# Designing a minibinder against a Bacillus transglutaminase-like protein

The target was a transglutaminase-like superfamily protein from Bacillus.

Target sequence: MLKVRVQVFLLLFYIDYLLDKKGLKETCEWIKTKKRKVTQDSVKPEELYKICEIIQTACNKHFLKDKALCLHQSLVGYYILSKNGYNVNMCVGASKVNFTAHAWIEFQERVINDTPDVKEAHNVLFSI

Starting binder sequence: NPKYFSEEDAKELMEKSKDPEAARDFLIDKKEELGVDPEEFIDEAQSVMEGYLKEEEELAEQQ

Computed backbone of the complex, before any changes:
């Protein structure tokens, strides 16, 4: 509970720094190096939904809240979940309607940090 | 006894957080001074911050 909130608080500053100074490609390369062996592949989806809800809440209350949108939130979520042995992917896609970019996290082909509709509403540009 | 991040650093980070760019710069500058791996730095800072914030909550409840 407190652990995840503090982790999000610190990570938002560092990930914002990486995005600002190094760009998305290098930030993704760094985050991928934090992936651990998958040890949590039979966990209930409810556990991951709650973690993602805590992350979203912490981002919305953060002093960087105006910048901590879907990309920051998904990168932070990917870092935390991957480091804890969950086999997740982060997707970045463009809306099929208006081409706006969006980012989200999937677990077992399910969107866990956004509505299920985002998967059908976007063309995936890349995933990690 | 933490190597990279102190309770005084936690206090300063929270005070600077009212200006988020200053807080970000403080945190990054501290990591760069020490030349430490970002993950190790973040993990230690997290432990110190958890202790600091828990102490602040306890003091507030006593008042």
């Amino acid at each position: 509970m407190l652990k995840v909130r503090v982790q999000v608080f610190l990570l938002l500053f560092y990930i914002d720094y990486l995005l600002d100074k190094k760009g998305l490609k290098e930030t993704c390369e760094w985050i991928k190096t934090k992936k651990r062996k998958v040890t949590q592949d039979s966990v209930k989806p409810e556990e991951l939904y709650k973690i993602c809800e805590i992350i979203q809440t912490a981002c919305n209350k953060h002093f960087l809240k105006d910048k901590a949108l879907c990309l920051h939130q998904s990168l932070v979520g990917y870092y935390i979940l991957s480091k804890n042995g969950y086999n997740v992917n982060m997707c970045v896609g463009a809306s099929k309607v208006n081409f706006t970019a969006h980012a989200w996290i999937e677990f077992q082909e399910r969107v866990i940090n956004d509505t299920p509709d985002v998967k059908e509403a976007h063309n995936v540009l890349f995933s990690i | 006894n933490p190597k990279y991040f102190s309770e005084e650093d936690a206090k300063e980070l929270m005070e600077k957080s009212k200006d988020p760019e200053a807080a970000r710069d403080f945190l990054i500058d501290k990591k760069e001074e020490l030349g430490v791996d970002p993950e190790e730095f973040i993990d230690e800072a997290q432990s110190v911050m958890e202790g600091y914030l828990k102490e602040e909550e306890e003091l507030a409840e006593q008042q």

Every structure and outcome described here was computed, and none was measured in an experiment.

## The binder's third helix

The first mutant changed binder proline 38 to asparagine and glutamate 50 to tyrosine, and the predicted effect was negative. Asn38 hydrogen-bonded to target Tyr14 but gave up the proline's contact with Trp30, while Tyr50 lay against target Leu2, Lys3 and Val6, as the glutamate had. Binder Gln46 also lost its hydrogen bond to the target backbone. Neither mutation could be blamed alone, and the starting binder remained the parent sequence.

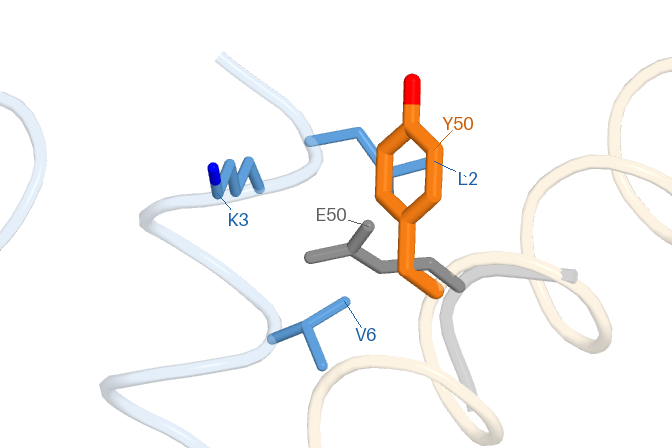
Glutamate 50 to tyrosine, with the old side chain in gray, the new one in orange, and target Leu2, Lys3 and Val6 in blue. Only one of the repeated predictions is pictured each time, with dashes for its possible hydrogen bonds; some don't hold up in repeat predictions, and the text doesn't count them.

## Around the target's phenylalanines

Mutating leucine 13 to phenylalanine, in the binder's first helix, was predicted to destabilize the complex greatly. Leu13 had rested against target Phe9, and the mutant could not be placed with confidence. Both side chains are hydrophobic, so the ring's size or shape may have been the problem.

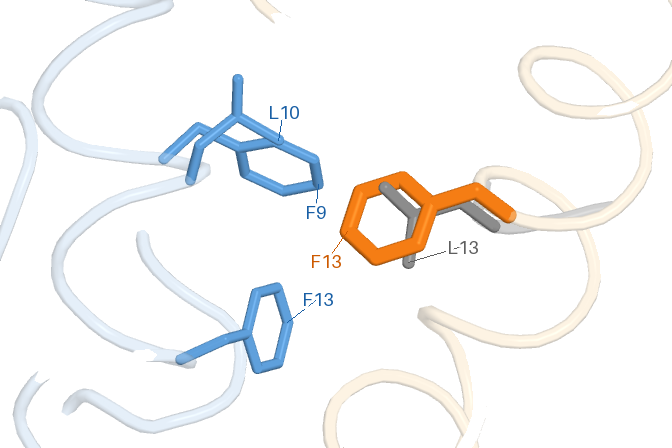
Leucine 13 to phenylalanine, with target Phe9, Leu10 and Phe13.

In the binder's second helix, leucine 27 to alanine had a strongly negative predicted effect. The leucine had covered target Leu10 and Phe13, and no reliable binding arrangement emerged without it. A lone methyl group probably left too much of this nonpolar patch unfilled.

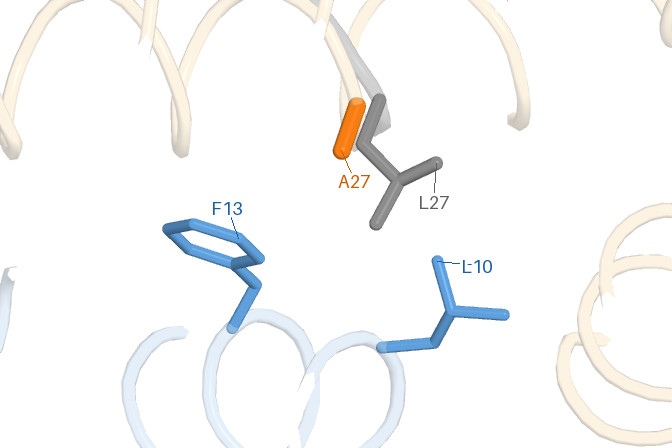
Leucine 27 to alanine, beside target Leu10 and Phe13.

Proline 20 to tryptophan, in the same helix, was predicted to stabilize the complex. Proline had reached only target Phe63 and Leu64. Tryptophan kept both, added Leu12, Phe13 and Asp16, and hydrogen-bonded to that aspartate. An indole offers a broad nonpolar face and an NH donor, which plausibly suited a hydrophobic patch bordered by an acid. This mutant became the parent sequence.

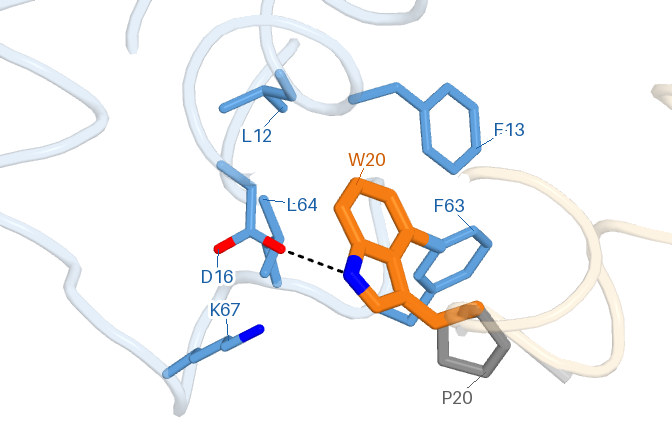
Proline 20 to tryptophan, among target Leu12, Phe13, Asp16, Phe63, Leu64 and Lys67.

## Charged and polar sites on the first and third helices

For binder leucine 13 to glutamate together with aspartate 43 to glutamine, the predicted effect was strongly negative. Leu13 had touched target Phe9, and Asp43 had formed a salt bridge with target Lys83. The mutant's placement was uncertain. A charge beside a nonpolar ring, the removal of an ion pair, or both could have been responsible.

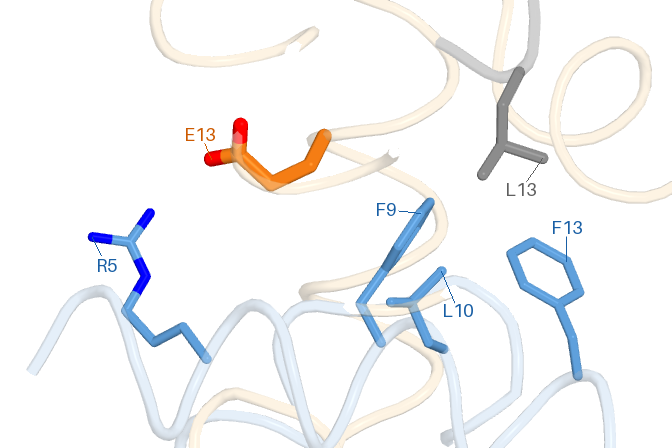
Leucine 13 to glutamate, overlaid on the parent's pose, with target Arg5, Phe9, Leu10 and Phe13.

Changing lysine 54 to glutamate, in the binder's third helix, left predicted stability about the same. The lysine had only grazed target Leu2, and the glutamate made fuller contact with it. Charge seemed to matter little at this peripheral site, and the parent sequence kept its lysine.

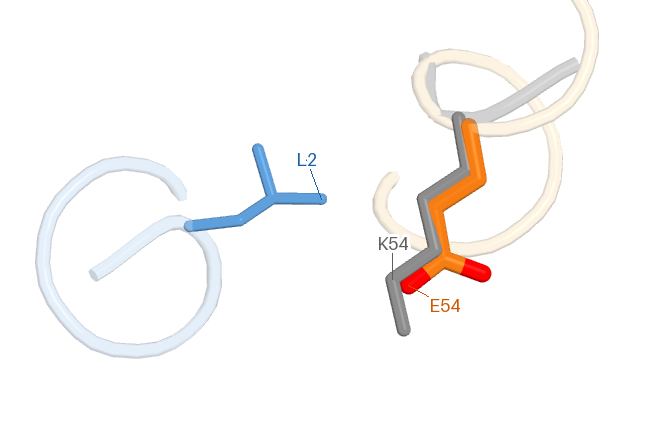
Lysine 54 to glutamate, next to target Leu2.

Earlier in that helix, glutamate 39 to lysine was predicted to destabilize the complex. Glu39 had formed salt bridges with target Lys34, Arg36 and Lys83. Lysine lost them and brought a positive charge near Lys83, and the bridge from binder Asp37 to target Lys34 disappeared too. This basic patch appeared to favor an acidic partner.

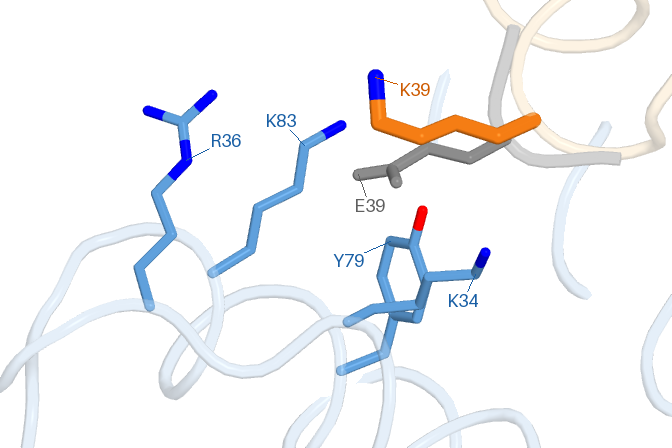
Glutamate 39 to lysine, with target Lys34, Arg36, Tyr79 and Lys83.

A large negative effect was predicted for serine 17 to phenylalanine, in the binder's first helix. Ser17 had sat against target Phe9 and Phe63, and the mutant had no dependable position on the target. Aromatic neighbors can make another ring look attractive, but there may have been room here only for a small residue.

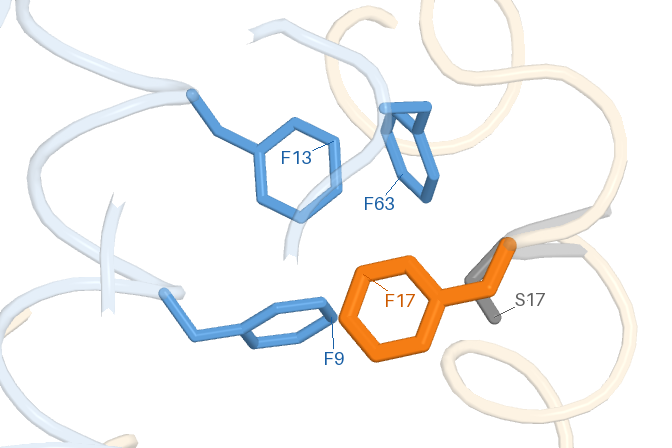
Serine 17 to phenylalanine, overlaid on the parent's pose, with target Phe9, Phe13 and Phe63.

## Along the target helix bearing Tyr14

Isoleucine 28 to glutamate, in the binder's second helix, was predicted to destabilize the complex severely. Ile28 had lain against target Tyr14 and Tyr17, and the prediction settled on no clear arrangement for the mutant. A carboxylate is costly to withdraw from water, which likely made it a poor partner for those rings.

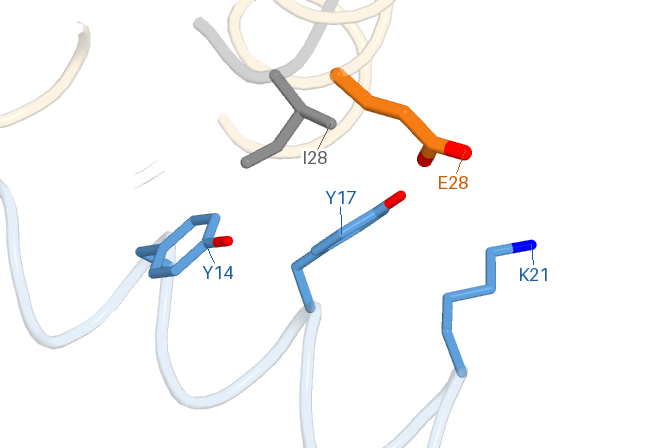
Isoleucine 28 to glutamate, with target Tyr14, Tyr17 and Lys21.

One turn along, lysine 31 to leucine had a positive predicted effect. Both residues contacted target Tyr14, so the contacts alone did not explain the gain. Leucine may have offered the ring a better nonpolar surface, free of charge. Leu31 joined Trp20 in the parent sequence.

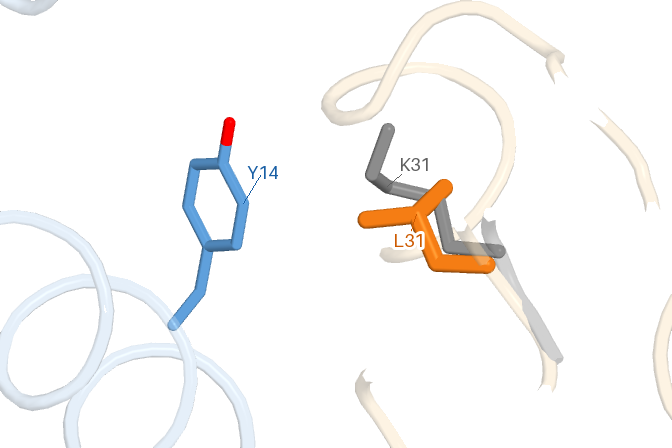
Lysine 31 to leucine, beside target Tyr14.

The predicted effect of glutamine 46 to phenylalanine, in the binder's third helix, was strongly negative. Gln46 had hydrogen-bonded to the backbone of target Lys3 while touching Val6 and Gln7. No trustworthy complex was obtained for the mutant. Phenylalanine cannot supply that bond, and its bulk may also have been hard to accommodate.

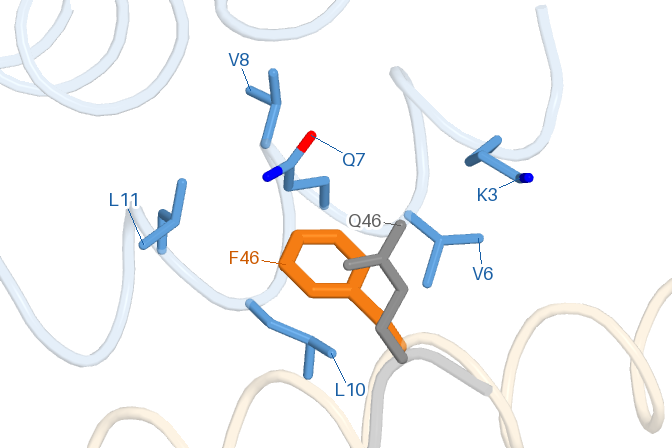
Glutamine 46 to phenylalanine, overlaid on the parent's pose, with target residues including Lys3, Val6, Gln7 and Leu10.

Combining binder leucine 31 to glutamate with alanine 45 to leucine was predicted to destabilize the complex greatly. Glu31 scarcely reached target Tyr14. Leu45 pressed against target Leu10, which alanine had only brushed, but binder Leu27 lost Leu10 and binder Met49 lost target Phe9. Poorer cover of the tyrosine and crowding near Leu10 were both plausible causes, and this mutant could not separate them.

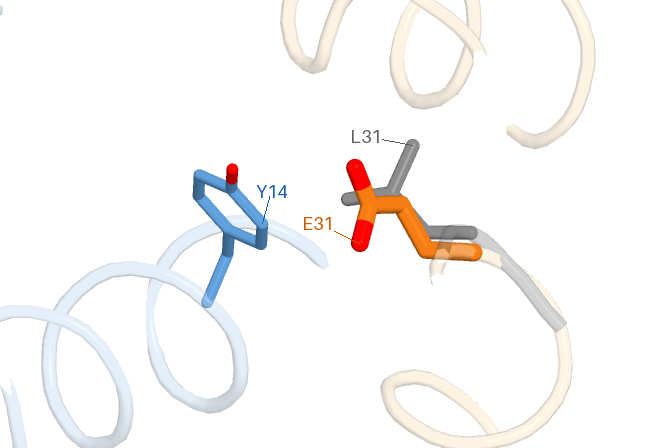
Leucine 31 to glutamate, beside target Tyr14.

Isoleucine 28 to glutamate was then made in the parent sequence containing Leu31, with a strongly negative predicted effect. This time the binder shifted: Glu28 met target Phe13 in place of Tyr14 and Tyr17, binder Trp20 and Ala23 gained contact with target Phe9, and binder Met14 and Ser17 lost it. The isoleucine thus seemed to help hold the binder in register.

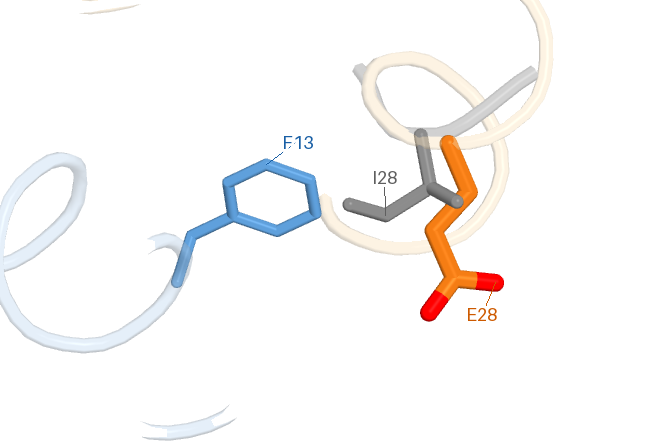
Isoleucine 28 to glutamate, with the parent binder overlaid on the new pose, near target Phe13.

## Contacts with target Leu2 and Tyr17

Glutamate 32 to asparagine and glutamate 50 to valine, in the binder's second and third helices, were together predicted to stabilize the complex. Asn32 gave up a hydrogen bond to target Tyr17. Val50 kept target Lys3 and Val6 and added Leu2, while binder Gln46 gained packing against Lys3 and binder Lys54 against Leu2. Valine plausibly suited this largely nonpolar surface, although neither mutation was tested alone. Both entered the parent sequence.

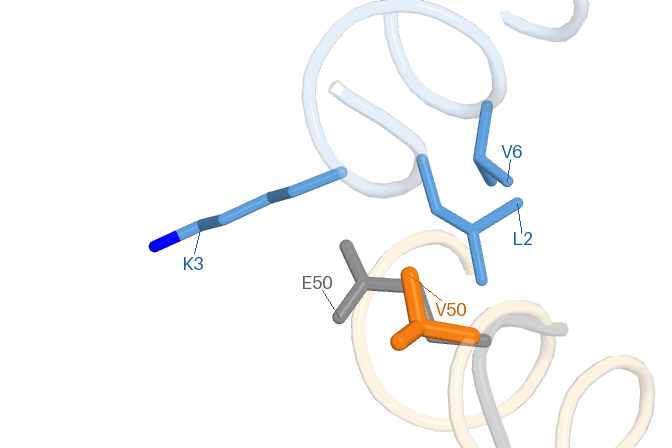
Glutamate 50 to valine, with target Leu2, Lys3 and Val6.

## The second helix against target Phe13

Binder leucine 27 to valine was predicted to be roughly neutral and was not carried forward. Valine kept target Phe13 but lost Leu10, and binder Leu13 gained a contact with Phe13. Set beside the alanine mutant, this suggested that position 27 needed some hydrophobic bulk, though not the full length of leucine.

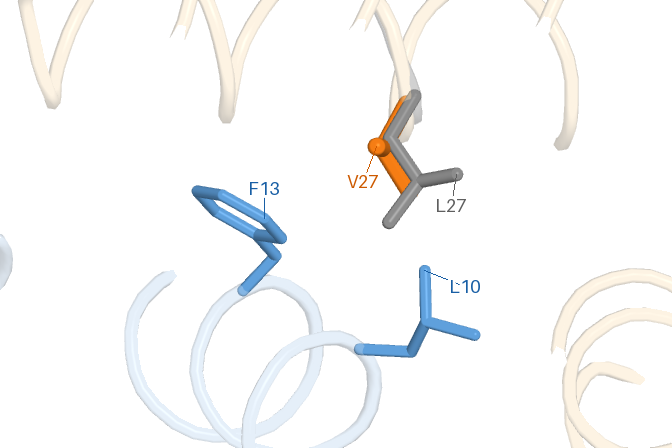
Leucine 27 to valine, with target Leu10 and Phe13.

Little predicted change followed from binder arginine 24 to glutamine. Arg24 had formed salt bridges with target Asp16 and Asp20, but also lay near the positive Lys67. Glutamine instead hydrogen-bonded to Asp16 and the Phe13 backbone, while binder Trp20 lost its bond to Asp16. New bonds and reduced repulsion may have balanced the losses. The parent sequence kept arginine.

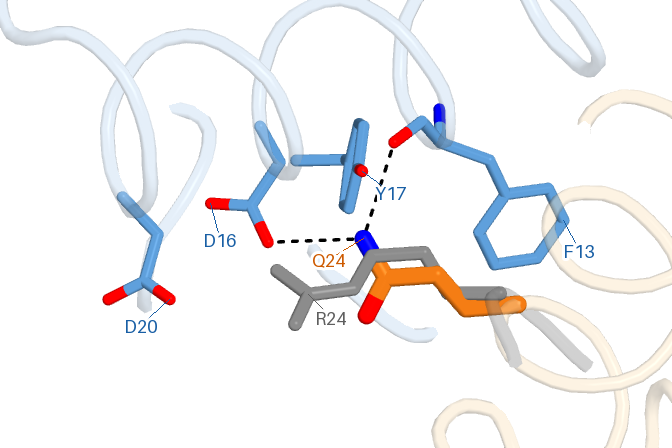
Arginine 24 to glutamine, with target Phe13, Asp16, Tyr17 and Asp20.

## The start of the third helix and the charged patches

Binder proline 38 to arginine was predicted to destabilize the complex severely. Arginine kept the contact with target Tyr14, hydrogen-bonded to it and reached Trp30. However, binder Asp37 lost its bridge to target Lys34, and binder Trp20 its bond to target Asp16. Both mutants at position 38 gained a hydrogen bond yet fared worse, so proline's rigidity may have helped set the start of the helix.

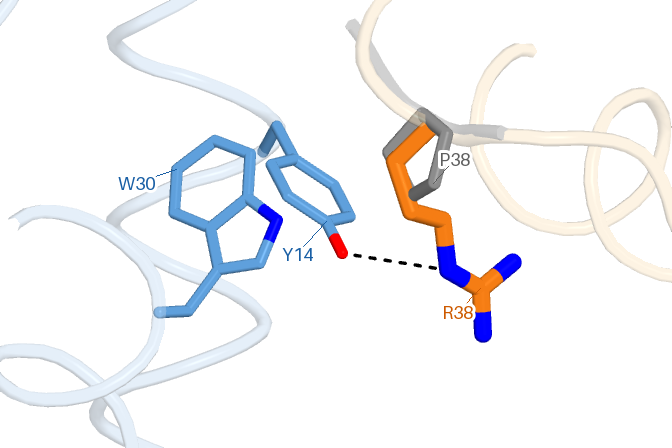
Proline 38 to arginine, with target Tyr14 and Trp30.

When binder arginine 24 to valine was paired with glutamate 39 to arginine, the predicted effect was strongly negative. Val24 touched target Phe9 in place of the arginine's partners, and Arg39 found no consistent contact, so salt bridges to both the acidic and basic patches vanished. The result agreed with the earlier charge reversal at position 39, but the valine's share remained unknown.

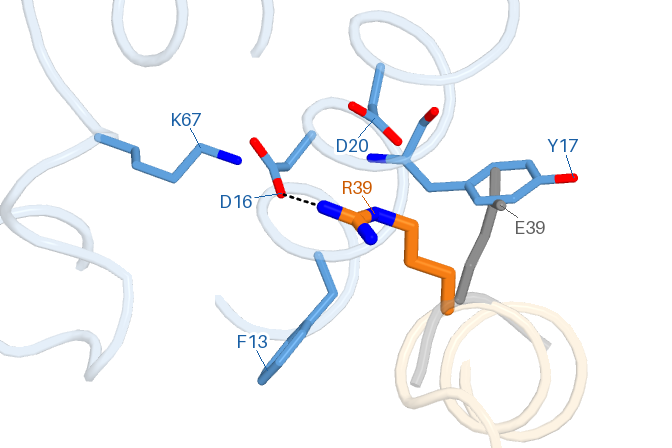
Glutamate 39 to arginine, with the parent binder overlaid on the new pose and target Phe13, Asp16, Tyr17, Asp20 and Lys67 drawn.

Binder isoleucine 42 to glutamate had a large negative predicted effect. Ile42 had nestled against target Leu11 and Tyr14, whereas glutamate contacted only Leu10. Farther away, binder Trp20 lost target Leu12 and its bond to Asp16, and binder Val50 lost target Lys3. A charge in this nonpolar site probably disturbed the fit across the interface.

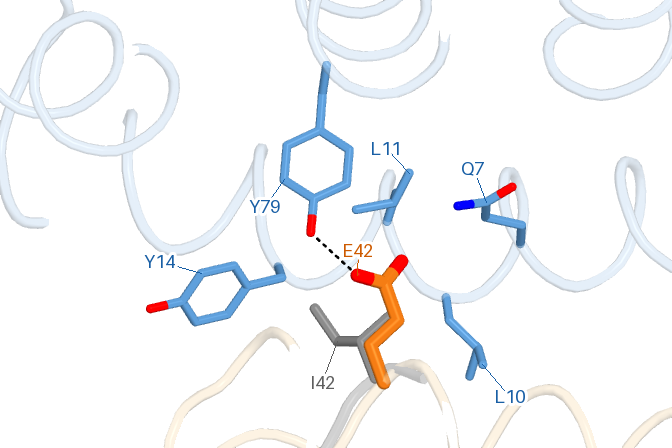
Isoleucine 42 to glutamate, with target Gln7, Leu10, Leu11, Tyr14 and Tyr79.

## The interface as a whole

The best design carried proline 20 to tryptophan, lysine 31 to leucine, glutamate 32 to asparagine and glutamate 50 to valine. Their combined predicted effect was strongly positive relative to the start, and the interface was modelled with confidence.

Best binder sequence: NPKYFSEEDAKELMEKSKDWEAARDFLIDKLNELGVDPEEFIDEAQSVMVGYLKEEEELAEQQ

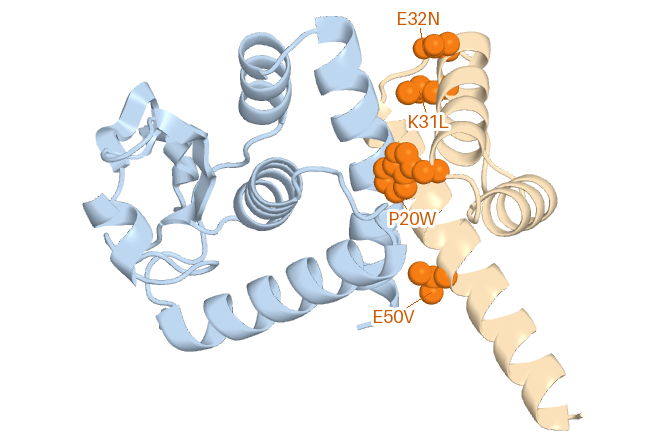
The whole final complex, with the target in pale blue, the binder in pale orange and the mutated side chains as orange spheres.

The predictions favored a binder that covered the target's hydrophobic stripe of Phe9, Leu10, Leu11, Phe13, Tyr14 and Tyr17 with aliphatic side chains: leucine at 13 and 31, leucine or valine at 27, and isoleucine at 28 and 42. Tryptophan at 20 extended that cover and hydrogen-bonded to target Asp16. Around this core, they favored a small residue at binder position 17, proline at 38, an acid at 39 facing target Lys34 and Lys83, and glutamine at 46 to reach the target backbone. Binder Val50 and Asn32 were supported only as a pair. Position 24 accepted arginine or glutamine, and position 54 either charge.

The predictions disfavored glutamate in the hydrophobic core, most clearly at binder positions 28 and 42, along with phenylalanine at 13, 17 or 46, alanine at 27, and a positive side chain at 38 or 39.